Edits to a minibinder against an HMA domain-containing protein

The target was an HMA domain-containing protein from Bacillales.

Target sequence: MITSKVFIKGMSDQKDVEKVSQALLKVWGVRQVEVNLDQEEAIFVYDESAASLADFQQAIVDSGFTVMTSEINNLDRK

Starting binder sequence: HSLRLEQSPEFIALWDFMKEYVIEKYTGSIEEFKDFKAMHRGRLREMANEARDVNEDESLSDEEKREKIREILEEYAGPIYQEYLKEKAAEANQ

All structures, contacts and effects on binding described here were computational predictions, and none was measured.

1. Binder Glu6, which hydrogen-bonded to target Gln32 from the binder's strand, was changed to Gln, and Ala48, which lay against target Trp28, to Thr. The computed effect was neutral, and the starting design was retained. Both contacts persisted, suggesting that the bond to Gln32 did not require a charge.

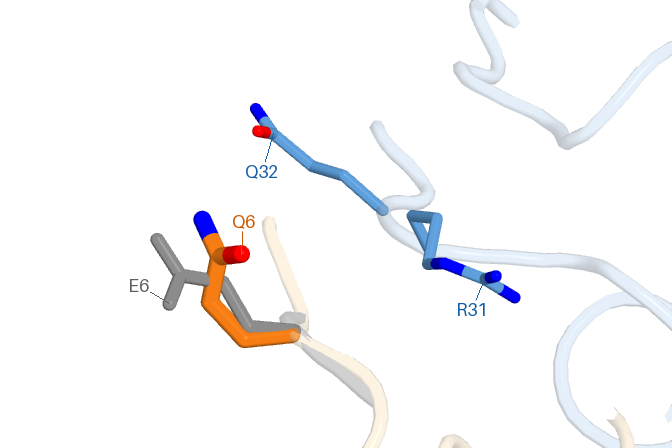
Glu6 to Gln near target Arg31 and Gln32, with the old side chain gray, the new one orange and target residues blue. Each close-up shows one of several predicted models, with close polar atoms joined by dashes; the discussion ignores those that don't recur across predictions.

2. The edits were Trp15 to Val and Lys34 to Pro. In helix 1, Trp15 had covered the target loop from Val27 to Val30; in helix 2, Lys34 had touched target Ser49. This design was computed to be strongly unfavorable and was dropped. It could not be placed reliably on the target. Proline may have disrupted its helix, and valine may have suited the loop poorly.

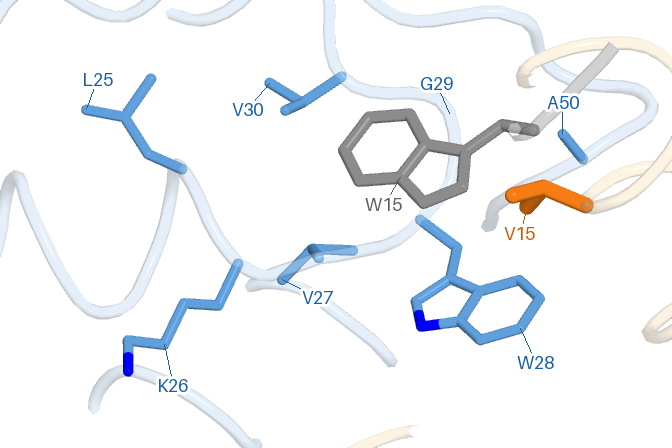
Trp15 to Val beside target Leu25 through Val30 and Ala50.

3. Ser2, next to target Asn36, became Lys. Arg41 in helix 3, which bonded to target Ser52 and paired with Asp55, became Met. No appreciable change was computed, and neither edit was kept. Lys2 formed a salt bridge with target Glu34, possibly offsetting the one lost as Met41 settled against Asp55 and Gln58.

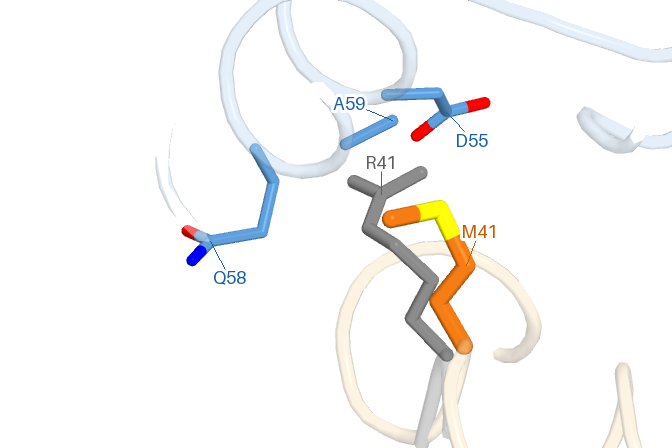
Arg41 to Met near target Asp55, Gln58 and Ala59, with the old binder superposed on the new pose.

4. Lys34, beside target Ser49, was replaced by Glu, and Arg41, the partner of target Ser52 and Asp55, by Ile. The pair was computed to be unfavorable and was discarded. Ile41 touched Asp55 without any polar bond, although binder Arg45 picked up that salt bridge. Glu34 only grazed target Glu48 and Ser49, where like charges may have repelled.

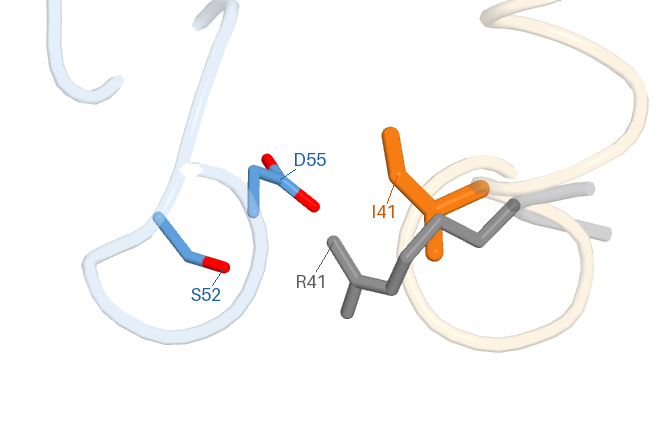
Arg41 to Ile near target Ser52 and Asp55.

5. Lys19 to His was combined with Lys34 to Asp. Both lysines had contacted target Ser49, and Lys19 had also formed a salt bridge with target Asp47. The computed outcome was unfavorable, so the starting design stood. The binding geometry was uncertain, but losing positive charge beside an acidic target loop was a plausible cause.

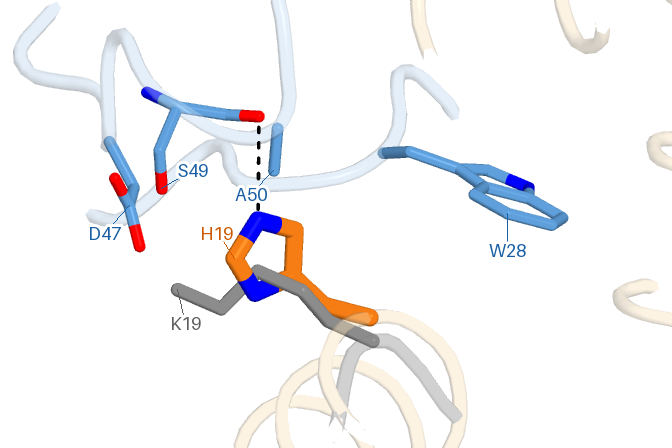
Lys19 to His near target Trp28, Asp47, Ser49 and Ala50.

6. Leu3 was changed to Gly and Met18, which touched target Trp28, to Trp. Leu3 had rested on target Val17, Glu18 and Ser21 while its backbone paired with Val35. These edits were computed to be unfavorable and were not kept. Both new residues made only marginal contact, and the first two binder residues lost their hold on target Leu37 and Asn36. Flexible glycine, lacking a side chain, probably let the strand fray.

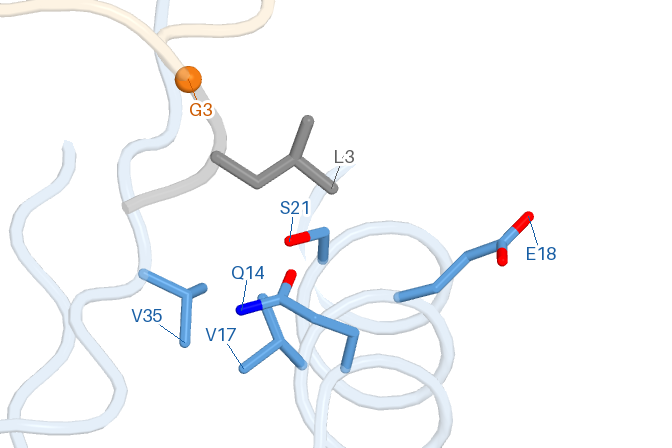
Leu3 to Gly near target Gln14, Val17, Glu18, Ser21 and Val35.

7. Glu6, bonded to target Gln32, became Ser, and Lys19, bonded to target Asp47 and Ser49, became Ala. Relative to the best design so far, the result was computed to be unfavorable, and it was set aside. Ser6 preserved the hydrogen bond with less packing, whereas Ala19 merely brushed target Trp28. The missing lysine bonds seemed the likelier cause.

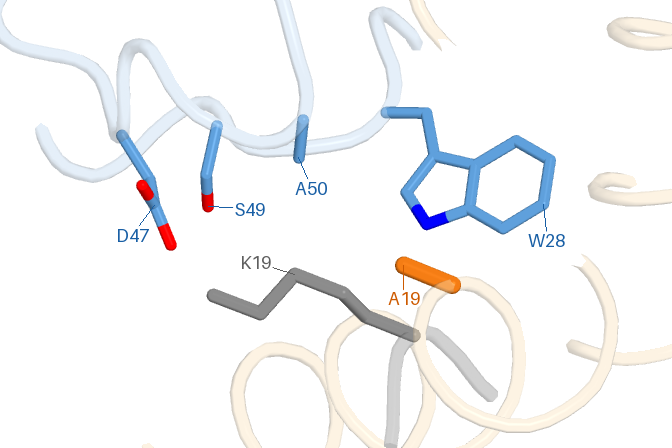
Lys19 to Ala near target Trp28, Asp47, Ser49 and Ala50.

8. Trp15, spanning target Val27 to Val30, was replaced by Ile, and Lys34, adjoining target Ser49, by Pro. This combination was computed to be unfavorable and was dropped. Ile15 touched only Trp28, without the earlier backbone hydrogen bond, and Pro34 made no lasting contact. Because design 2 also contained the proline, its cost could not be separated from that of a branched residue at 15.

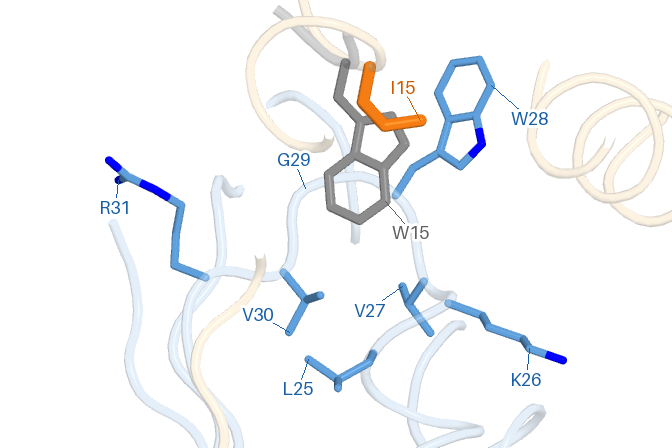
Trp15 to Ile beside target Leu25 through Arg31.

9. The edits were Leu5 to Tyr and Gln7 to Trp. Both original residues had leaned on target Leu25, and their backbones had paired with target Val33 and Arg31, respectively; Gln7 had also bonded to the Leu25 backbone. An unfavorable effect was computed, and the design was discarded. No dependable arrangement emerged, perhaps because two large rings crowded the strand pairing.

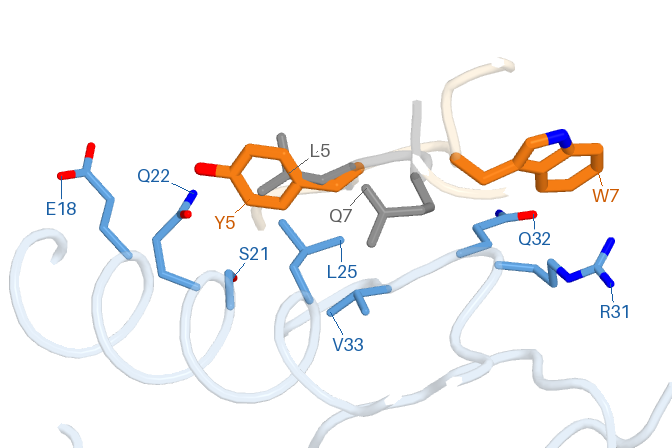
Leu5 to Tyr and Gln7 to Trp near target Ser21, Leu25 and Arg31 through Val33.

10. His1, whose backbone paired with target Leu37, became Ser. Lys37 in binder helix 2, which contacted target Trp28 and Ala50 and formed a salt bridge with Asp55, became Arg. The design was computed to be favorable and became the best design so far. Ser1 added hydrogen bonds to target Gln14 and Asp38, while Arg37 retained the lysine's contacts. A better-secured strand tip may have explained the gain, although neither edit was tried alone.

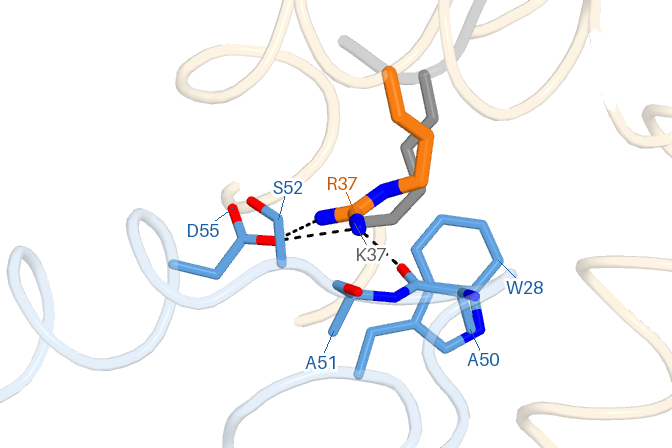
Lys37 to Arg near target Trp28, Ala50, Ala51, Ser52 and Asp55.

11. On that new background, Leu5, which lay on target Leu25, was changed to Phe, and Arg52 in helix 3, which bonded to the target Lys26 backbone, to Lys. The computed effect was strongly unfavorable, and design 10 was retained. Phe5 kept its strand pairing and reached target Ser21, but binder Gln7 stopped packing against Leu25, and Lys52 lost steady contact with the target. Crowding by the ring or the lost arginine bond could have been responsible.

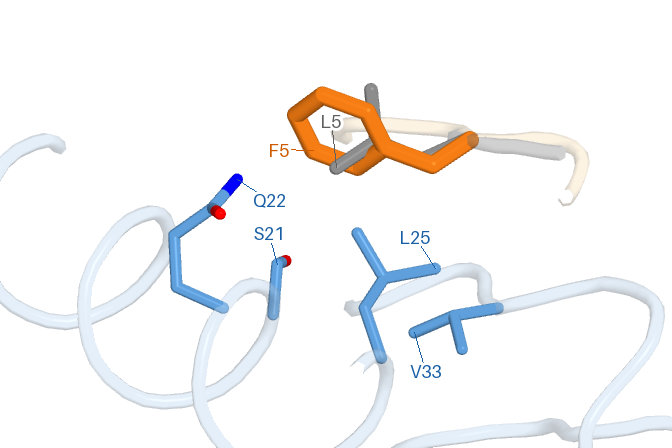
Leu5 to Phe near target Ser21, Gln22, Leu25 and Val33.

12. Phe11 to Gln was combined with Trp15 to Asp. Phe11 had no persistent target contact, whereas Trp15 covered target Val27 to Val30. Together they were computed to be strongly favorable, and both were carried forward in the new best design so far. Gln11 likewise stayed clear of the target. Asp15 kept the backbone bond to Trp28, touched Trp28 and Gly29, and added a hydrogen bond to the Gly29 backbone. A small polar group, able to bond where valine and isoleucine side chains could not, may have suited this loop, though Gln11 could have contributed indirectly.

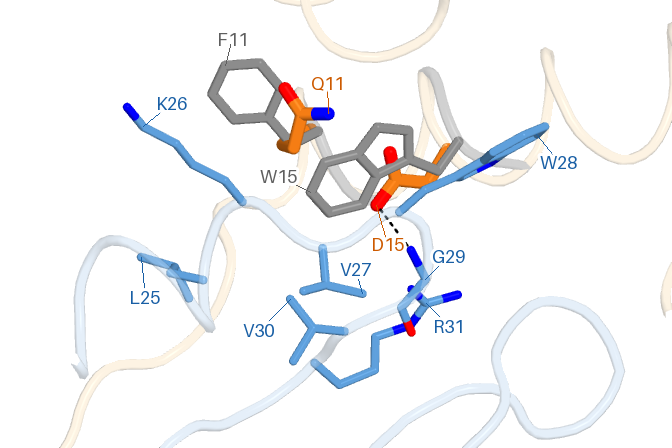
Trp15 to Asp and Phe11 to Gln, with target Leu25 through Arg31.

13. Arg4, which rested on target Glu34, became Asn. Arg37, which bonded to the backbones of target Trp28 and Ala50 and paired with Asp55, became Leu. This design was computed to be markedly unfavorable and was dropped. Asn4 gained a hydrogen bond to target Gln32 as binder Glu6 lost one. Leu37 of the binder still touched Trp28 and Ala50 but could form none of the arginine's polar bonds, probably the larger loss.

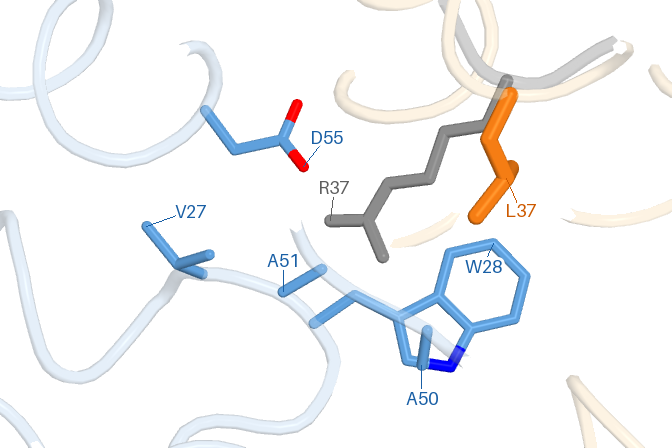
Arg37 to Leu near target Val27, Trp28, Ala50, Ala51 and Asp55.

14. Ser1, bonded to target Gln14 and Leu37, was replaced by Gln, and Ser2, beside target Asn36, by Tyr. The edits were computed to make little difference and were not kept. The Gln14 bond and the contacts of binder Glu6 disappeared, but Gln1 still paired with Leu37 and Tyr2 reached target Glu34. Added packing may have compensated.

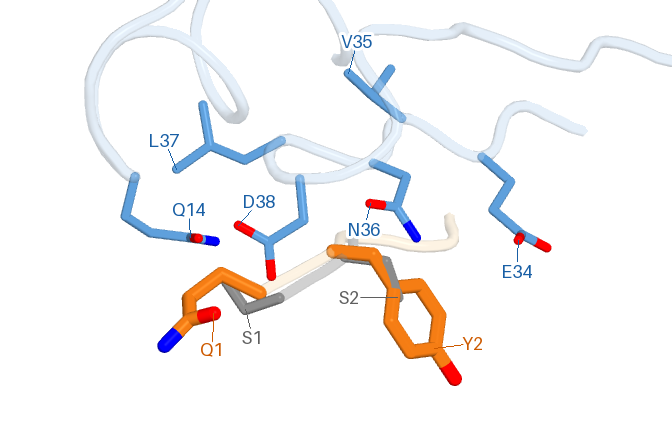
Ser1 to Gln and Ser2 to Tyr near target Gln14 and Glu34 through Asp38.

15. Arg4, against target Glu34, was changed to Glu, and Ile12, against target Arg31, to Val. The computed outcome was essentially unchanged, so design 12 stood. Both contacts survived even though Glu4 brought a like charge near Glu34, suggesting that charge mattered little at position 4.

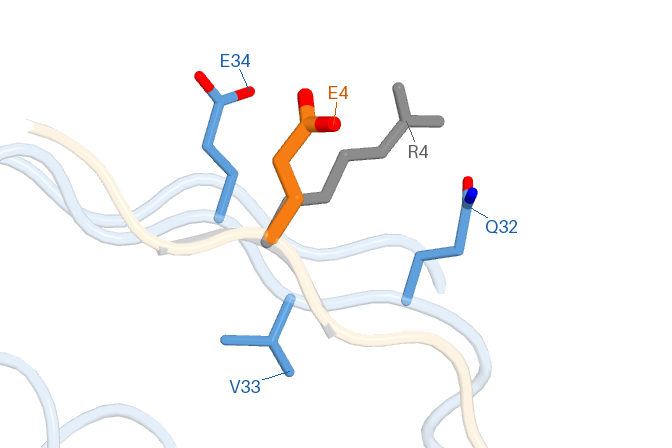
Arg4 to Glu near target Gln32, Val33 and Glu34.

16. Leu5, seated on target Ser21 and Leu25, became Met, and Arg41, which touched target Ala54 and paired with Asp55, became Tyr. A strongly unfavorable effect was computed, and both edits were discarded. Met5 lost the Ser21 contact, while Tyr41 lay against Asp55 and Gln58 without a salt bridge. Since design 3 had tolerated losing that bridge, the fit of the new side chains may have mattered more than charge.

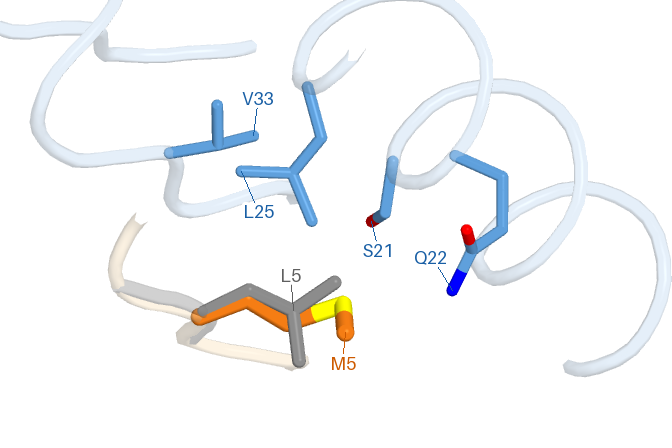
Leu5 to Met near target Ser21, Gln22, Leu25 and Val33.

Design 12 was the best overall, carrying His1 to Ser, Phe11 to Gln, Trp15 to Asp and Lys37 to Arg. It was computed to be far more favorable than the start, with a confidently predicted interface.

Final binder sequence: SSLRLEQSPEQIALDDFMKEYVIEKYTGSIEEFKDFRAMHRGRLREMANEARDVNEDESLSDEEKREKIREILEEYAGPIYQEYLKEKAAEANQ

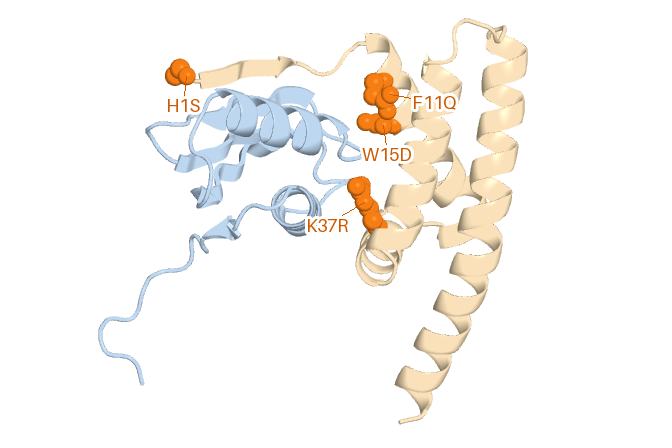
The final complex, with the target pale blue, the binder pale orange and side chains differing from the start as orange spheres.

The predictions favored a binder strand paired with target Arg31 through Leu37, with leucines at binder positions 3 and 5 against the target helix and Gln7 bonded to target Leu25. Around the target's Trp28 loop, they favored small, polar Asp15, accompanied by Gln11, and packing from binder Met18, Phe33 and Met47. They also favored lysines at 19 and 34 facing target Asp47 to Ser49, and arginines at 37 and 41 facing Asp55 and at 52 beside Lys26. Binder positions 1, 2, 4, 6, 12 and 48 tolerated some variation.

The predictions argued against glycine at 3, aromatics or methionine at 5, valine or isoleucine at 15, loss of Lys19, proline or acids at 34, leucine at 37, and isoleucine or tyrosine at 41. Because every edit was made in a pair, these individual preferences remained inferences.